# Minibinder variants against an SRPBCC family protein

The target was an SRPBCC family protein from Helotiales.

Target sequence: MITTQIEIDASPETVRKVLLDFPNIDEWHTGFVKSITPLDTDDPLAIGKKLHCVMQDFEFDSIITENSPNKFAWQGPPVMTVSGLHSFLIEPSNSNPGGTTFTQVEEYSGGISFLMRPWLLGKPIKGQFEKYNTDLKKRCENL

Starting binder sequence: SPLTPVERLWIVIAPVLRLWQRAKRSGDMEEKKDELRALGVEALEILKEIPQGTDRDLRELEAFVALFN

Predicted starting complex, target first:
């Protein structure tokens, strides 16, 4: 399991709007995530709908499992026998009133999922999540 | 500084991932098997250098590489 967290000086509603504005990711993120594209134009972010995700080294179609004001999540398919359940938590900040505590969690399963341990490939992947967090923070705080 | 074993493992796994995905999309796994197996064996040898790696971890990676026999 990989988890990262960052404080963002913007409301949860603002952070959620930026996070889910997938066509414009390339305006604020330079890194591992290349694109996220809904596969359906009708209610494109509904639970059960698919996202085509293009990362630096691989791509996949994920299935949305949660879409509420404070959580967005998807189930990744098996890639090299490893599946990831990715969650974005968009919660009111306890330390900065009016701000957001933004959390990414990824839970891994499958045959070679041991590769995602923090002392293995989980380390560079956590760094990629942290880069995404920092870029999102910068975008949200400069609107 | 020289690359750590984890850094070398990352460098090997990225080409495995890209090649595996191309082979799956094209339905052409048989043509790519030898290359995937060779990269997988390289990943196995690197994993043996990592002290936290268990015998179970090695067996799981071996089972993955065996998909390309």

All structures and changes in binding described here were computational predictions, and none was checked by experiment.

## 1. A14T+Q21S

In helix 1 of the binder, A14 grazed target D57, while Q21 lay against target F58 and hydrogen-bonded to the backbone of target E59. Swapped into the starting sequence, the pair boosted predicted binding, and this variant became the working design.

T14 packed against target D57, and S21 kept both of the glutamine's interactions. Either the added packing or a shorter, less flexible hydrogen-bonding side chain could have helped.

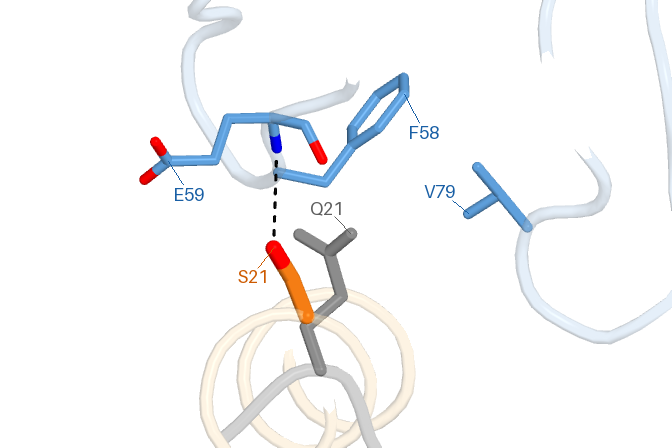
Q21S beside target F58, E59 and V79, with the old side chain in gray, the new one in orange and target residues in blue. These views use one predicted model apiece and draw its polar contacts as dashes; the text goes by what most predictions agree on, which may be fewer bonds.

## 2. S21L

Leucine replaced the serine that touched target F58 and bonded to the E59 backbone. Predicted binding weakened relative to the working design, so S21 stayed.

L21 only brushed target F58 and V79, and binder W10, T14 and R25 each lost some packing. A leucine side chain cannot hydrogen-bond, which probably made it a poor partner for this exposed backbone.

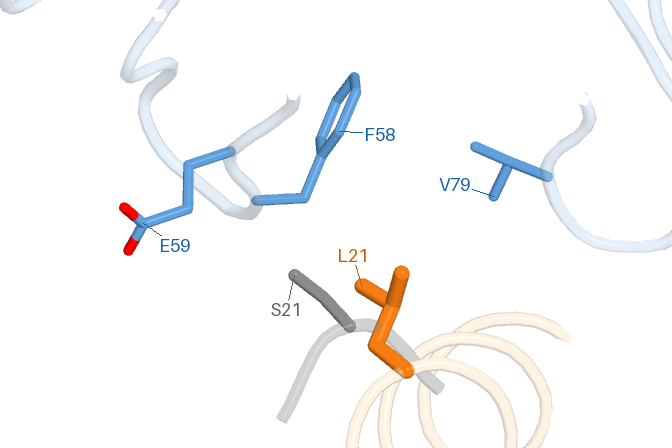
S21L with target F58, E59 and V79.

## 3. W20Y

W20, in helix 1, rested on target M80. The tyrosine variant was predicted to perform far worse than the working design and was dropped.

It could not be placed reliably on the target, so its contacts offered no explanation. The smaller ring may have covered this hydrophobic loop too poorly for the interface as it then stood.

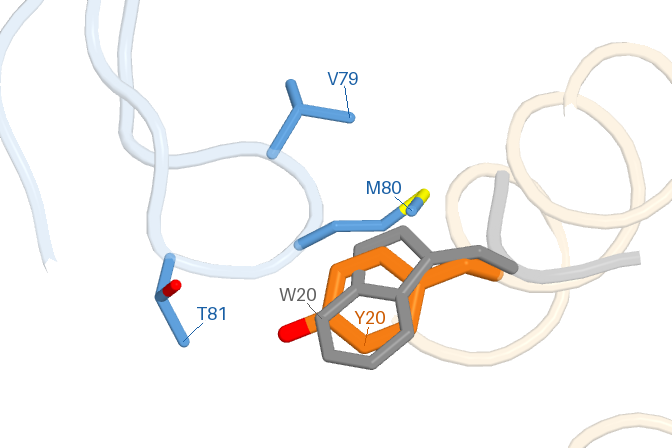
W20Y with target V79, M80 and T81.

## 4. W10K

In helix 1, W10 spanned target helix residues L121, P124, I125 and Q128. Lysine here sharply worsened modelled binding, and W10 was kept.

K10 touched target L120 and hydrogen-bonded to its backbone, but the tryptophan's contacts were gone. Binder V6, L9 and I13 also lost their packing on target L120 or L121. Contacts gained elsewhere apparently could not compensate for breaking up this hydrophobic cluster.

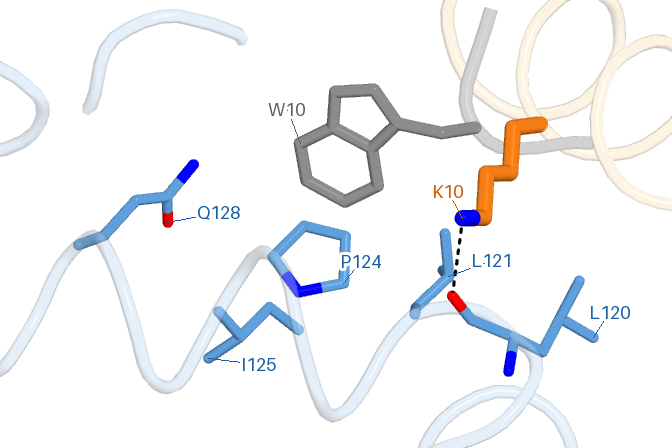
W10K with target L120, L121, P124, I125 and Q128.

## 5. D57R

Binder D57, in helix 3, packed against target F114 and formed a salt bridge with target R117. Placed in the working design, arginine severely impaired predicted binding and was not retained.

No dependable binding geometry emerged. The charge reversal likely replaced attraction to target R117 with repulsion.

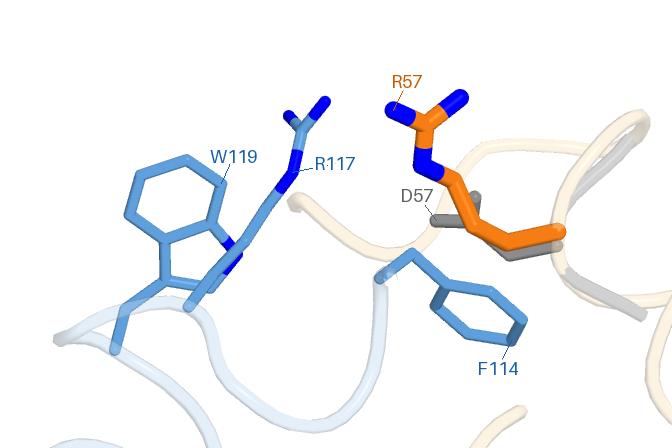
Binder D57R with target F114, R117 and W119.

## 6. D57G+F64Q

Both mutations fell in helix 3, where D57 met target F114 and R117, and F64 covered target M80, T81 and I112. The prediction was for much weaker binding, and the working design stayed as it was.

The variant's position on the target was uncertain. Glycine removes the charge and can destabilize a helix, while glutamine gives up an aromatic surface, so either could have been responsible.

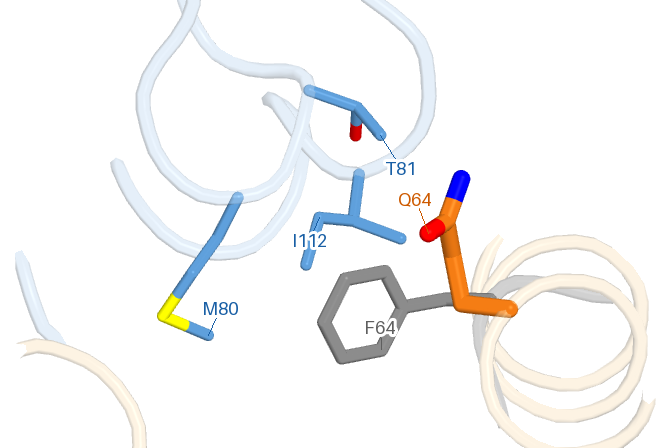
F64Q with target M80, T81 and I112, the variant overlaid on the earlier design's pose.

## 7. L61F

L61, in helix 3, contacted only target F114. The phenylalanine variant performed far better in the predictions and became the working design.

F61 reached target I112 and L115 as well as F114, suggesting that the larger ring filled this hydrophobic patch more completely. Binder W20 also picked up target V79, and binder E60 shifted from target F114 to G111.

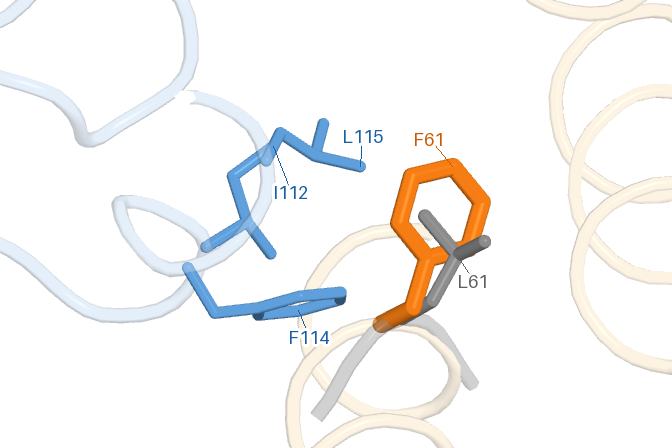
L61F with target I112, F114 and L115.

## 8. L17Y+S21Q

In helix 1, L17 sat among target D57, F58 and M80, while S21 engaged target F58 and the E59 backbone. Together these mutations greatly worsened computed binding, and neither was kept.

Y17 contacted target F58 and V79 and took over the backbone hydrogen bond, leaving Q21 just skimming V79. Binder R18, W20 and R25 lost packing. Glutamine had fitted at position 21 in the starting design, so the bulky tyrosine may have displaced it, although L17Y was not tested alone.

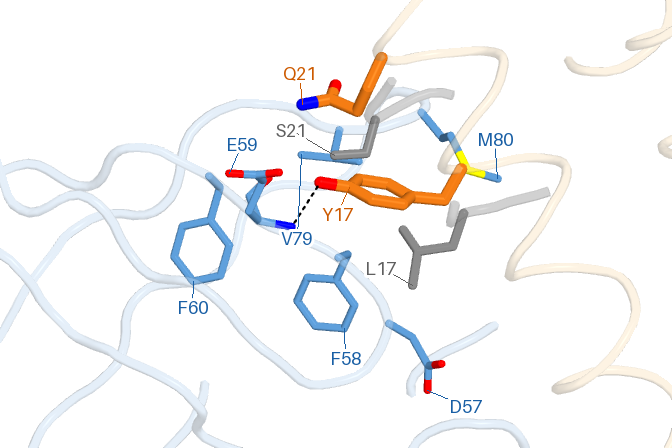
L17Y+S21Q with target D57, F58, E59, F60, V79 and M80.

## 9. D34P+G53I+E60D

D34 in helix 2 and G53 in the following loop made no lasting contact with the target, while E60 in helix 3 touched target G111. Introduced together, the mutations boosted predicted binding and were all carried forward.

I53 packed against target F114 and W119, D60 made only glancing contacts, and P34 stayed off the interface. Target L120 gained binder L9 as a partner and lost binder I50. The isoleucine's hydrophobic contacts were a plausible source of the gain, but its effect was not isolated.

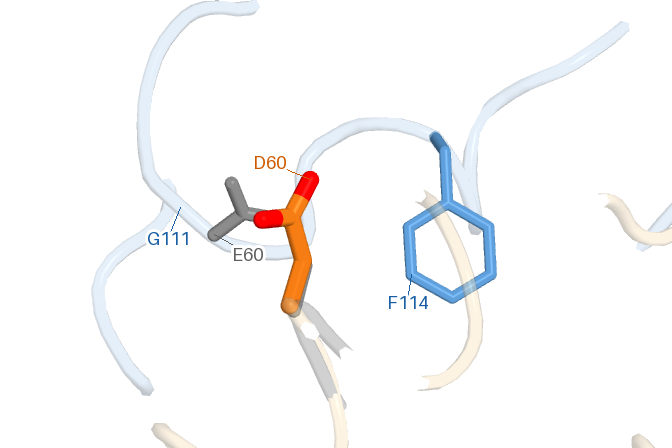
E60D with target G111 and F114.

## 10. D57F+F61V

In helix 3, binder D57 paired with target R117 and touched F114, while F61 lay across target I112, F114 and L115. Binding was predicted to be much weaker than for the working design, and the pair was discarded.

Modelling gave no trustworthy complex. Losing the salt bridge while shrinking position 61 to valine, a poor helix former, may have undermined this side of the interface.

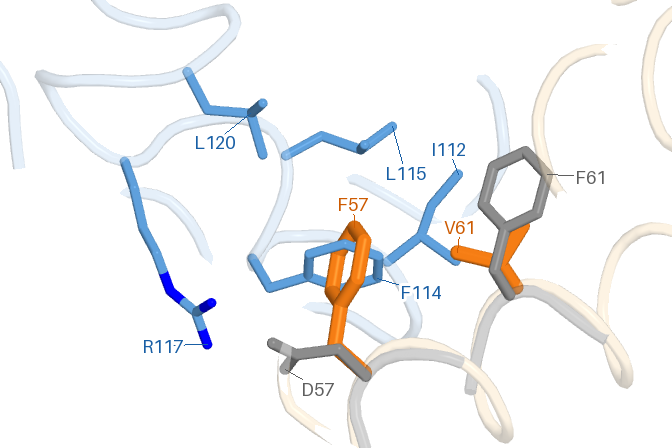
D57F+F61V overlaid on the earlier design's pose, with target I112, F114, L115, R117 and L120.

## 11. V16Q

V16, in helix 1, leaned on target M80. The glutamine variant was predicted to outperform the working design and replaced it.

Q16 still touched M80 and nothing else changed, so the contacts did not explain the gain. Glutamine's greater preference for helices may have contributed.

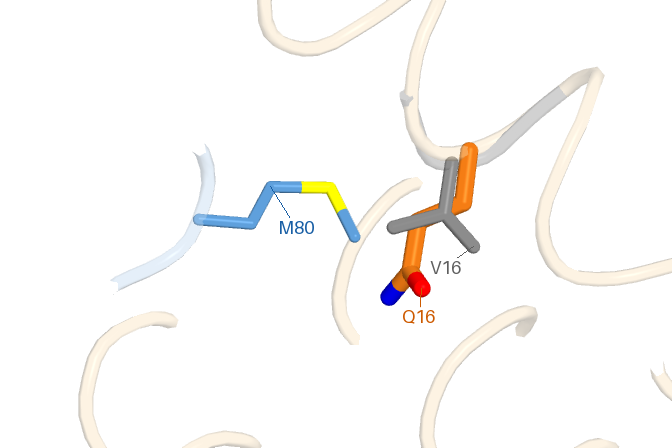
V16Q with target M80.

## 12. Q52V

Q52, in the loop before helix 3, lay against target W119. Valine left predicted binding about the same and was not adopted.

V52 preserved the W119 contact, although binder I50 lost its own. The glutamine's amide therefore seemed dispensable.

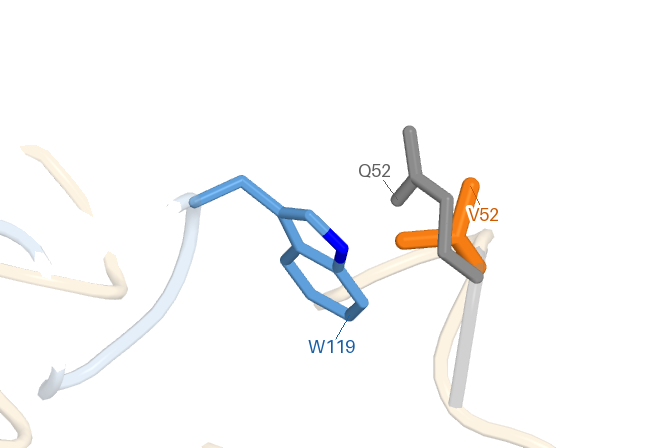
Q52V with target W119.

## 13. D57W

Tryptophan replaced the binder aspartate that touched target F114 and bridged to R117. Swapped into the working design, it did not appreciably alter modelled binding, so D57 remained.

W57 packed against target F114, R117 and W119, with some reshuffling of contacts at binder L9, I50 and I53. An indole ring can lie favorably along an arginine, and the broader packing may have offset the lost salt bridge.

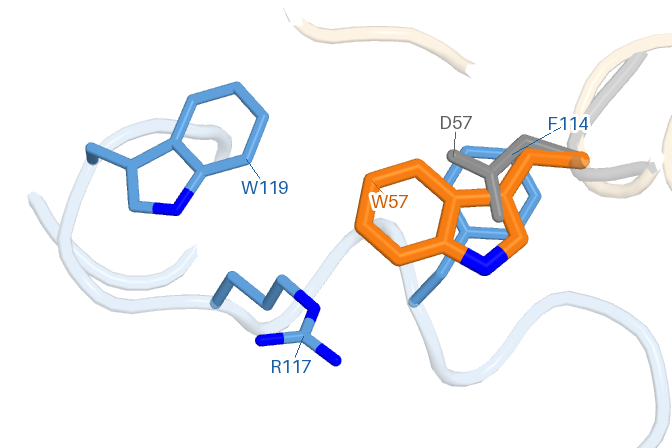
Binder D57W with target F114, R117 and W119.

## 14. L9K

L9, in helix 1, nestled against target L120 and L121. With lysine there, predicted binding weakened relative to the working design, which kept L9.

K9 made no persistent contact, and neighboring W10 lost target P124 and I125. As at position 10, a charged side chain appeared ill suited to these leucines.

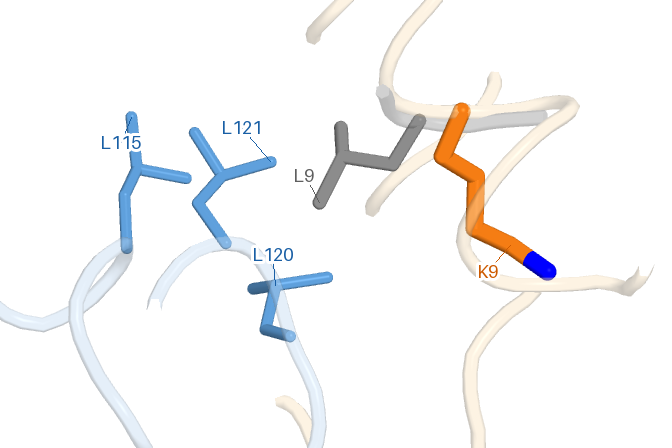
L9K with target L115, L120 and L121.

## 15. R25Y

R25, in helix 1, packed against target E59 and formed a salt bridge with it. The tyrosine variant was predicted to perform on par with the working design and was not carried forward.

Y25 rested on target H52 and E59. Aromatic packing again seemed to make up for a lost charge pair.

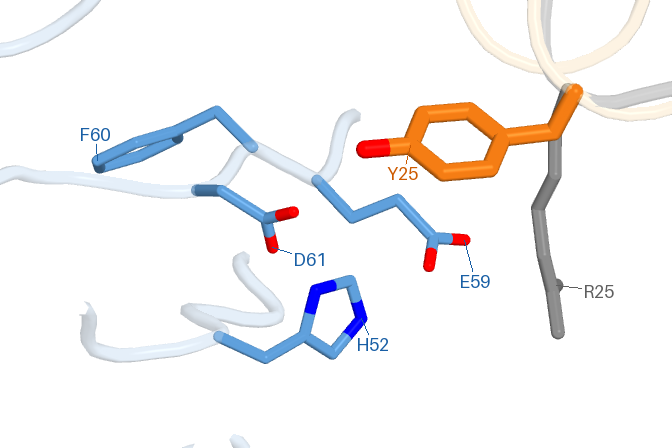
R25Y with target H52, E59, F60 and D61.

## 16. F61M

In the working design, F61 of helix 3 now contacted target I112 and F114. Changing it to methionine left computed binding essentially unchanged, and F61 stayed.

M61 held only F114, which binder D60 also came to touch. Methionine's long, flexible chain may have adapted to the patch, but the contacts did not explain why it matched phenylalanine when leucine had not.

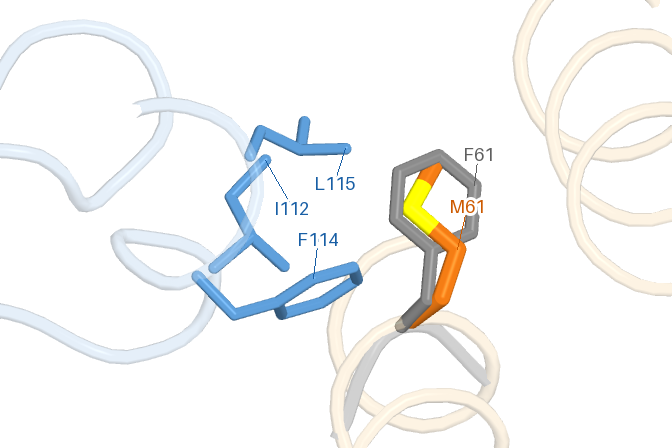
F61M with target I112, F114 and L115.

## 17. F61W

The same phenylalanine, lying on target I112 and F114, was changed to tryptophan. In the working design, this mutation made little difference to predicted binding and was not kept.

W61 retained both partners and added target L115. The patch apparently had room for a larger ring without rewarding it.

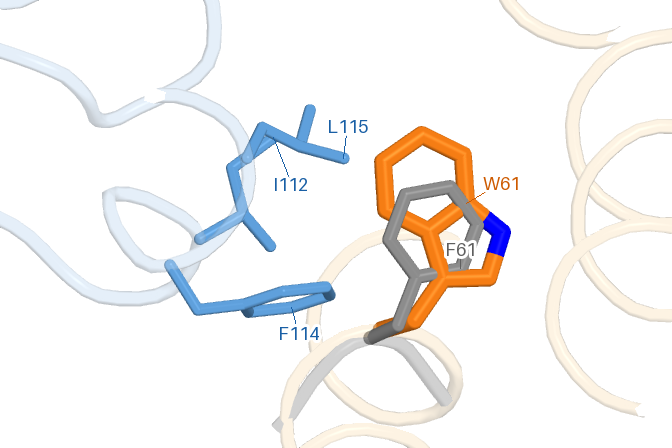
F61W with target I112, F114 and L115.

## 18. Q52L

Leucine replaced the loop glutamine that rested on target W119. Predicted binding was about level with the working design, so Q52 remained.

L52 made the same contact. Together with Q52V, this suggested that extra hydrophobicity here offered little.

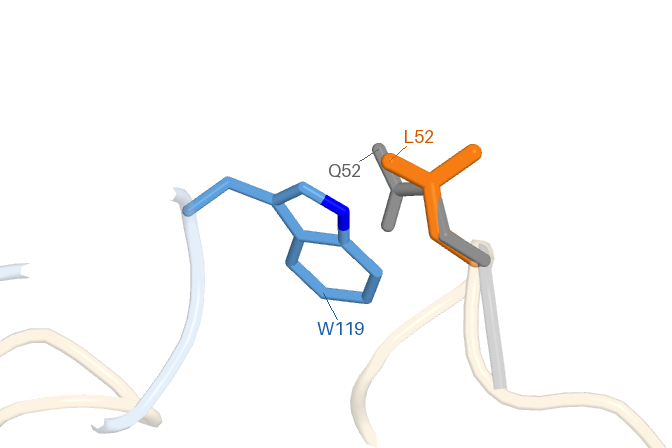
Q52L with target W119.

## 19. W20Y+D60A

W20 in helix 1 covered target V79 and M80, while D60 in helix 3 only grazed target G111, I112 and F114. The variant performed on par with the working design in the predictions and was not adopted.

Y20 kept both contacts, and A60 remained peripheral. Binder R18 gained a backbone-to-backbone hydrogen bond with target D57, while binder F64 lost target T81. W20Y alone had been very costly in variant 3, so either the mutations adopted since then or D60A may have made tyrosine tolerable.

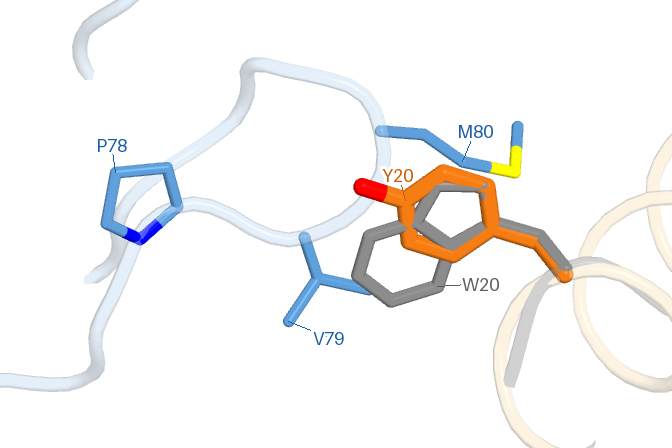
W20Y with target P78, V79 and M80.

## The final design

The best design overall was variant 11, carrying A14T+V16Q+Q21S+D34P+G53I+E60D+L61F. It was predicted to bind far better than the starting design, and its interface was modelled with confidence.

Final binder sequence: SPLTPVERLWIVITPQLRLWSRAKRSGDMEEKKPELRALGVEALEILKEIPQITDRDLRDFEAFVALFN

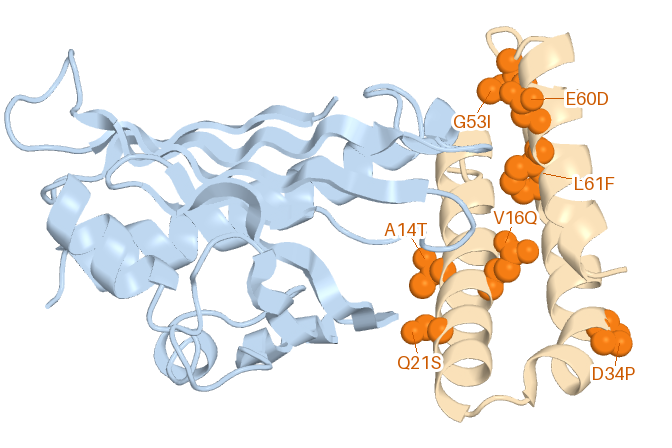
The final complex, with the target in pale blue, the binder in pale orange and side chains that differ from the start as orange spheres.

## What the target wants from a binder

The predictions favored hydrophobic coverage of the target from I112 to I125. Binder position 61, facing target I112, F114 and L115, did best with a large or long nonpolar side chain: phenylalanine far surpassed leucine, and methionine and tryptophan matched it. Binder L9 and W10 supplied aliphatic and aromatic packing on target L120, L121, P124 and I125. Binder I53, adopted alongside other mutations, covered target F114 and W119.

Around target V79 and M80, the favored design used aromatic residues at binder positions 20 and 64, with tryptophan the safer choice at 20, plus leucine at 17 and glutamine at 16. A small polar serine at 21 bonded to the target E59 backbone. The salt bridges from binder R25 and D57 could each be traded for aromatic packing, by tyrosine and tryptophan respectively, and position 52 accepted glutamine, valine or leucine.

The predictions argued against lysine at binder positions 9 and 10, leucine at 21, and arginine at 57 opposite target R117. They also disfavored L17Y+S21Q, and pairs that removed the binder's D57 salt bridge together with the aromatic ring at 61 or 64.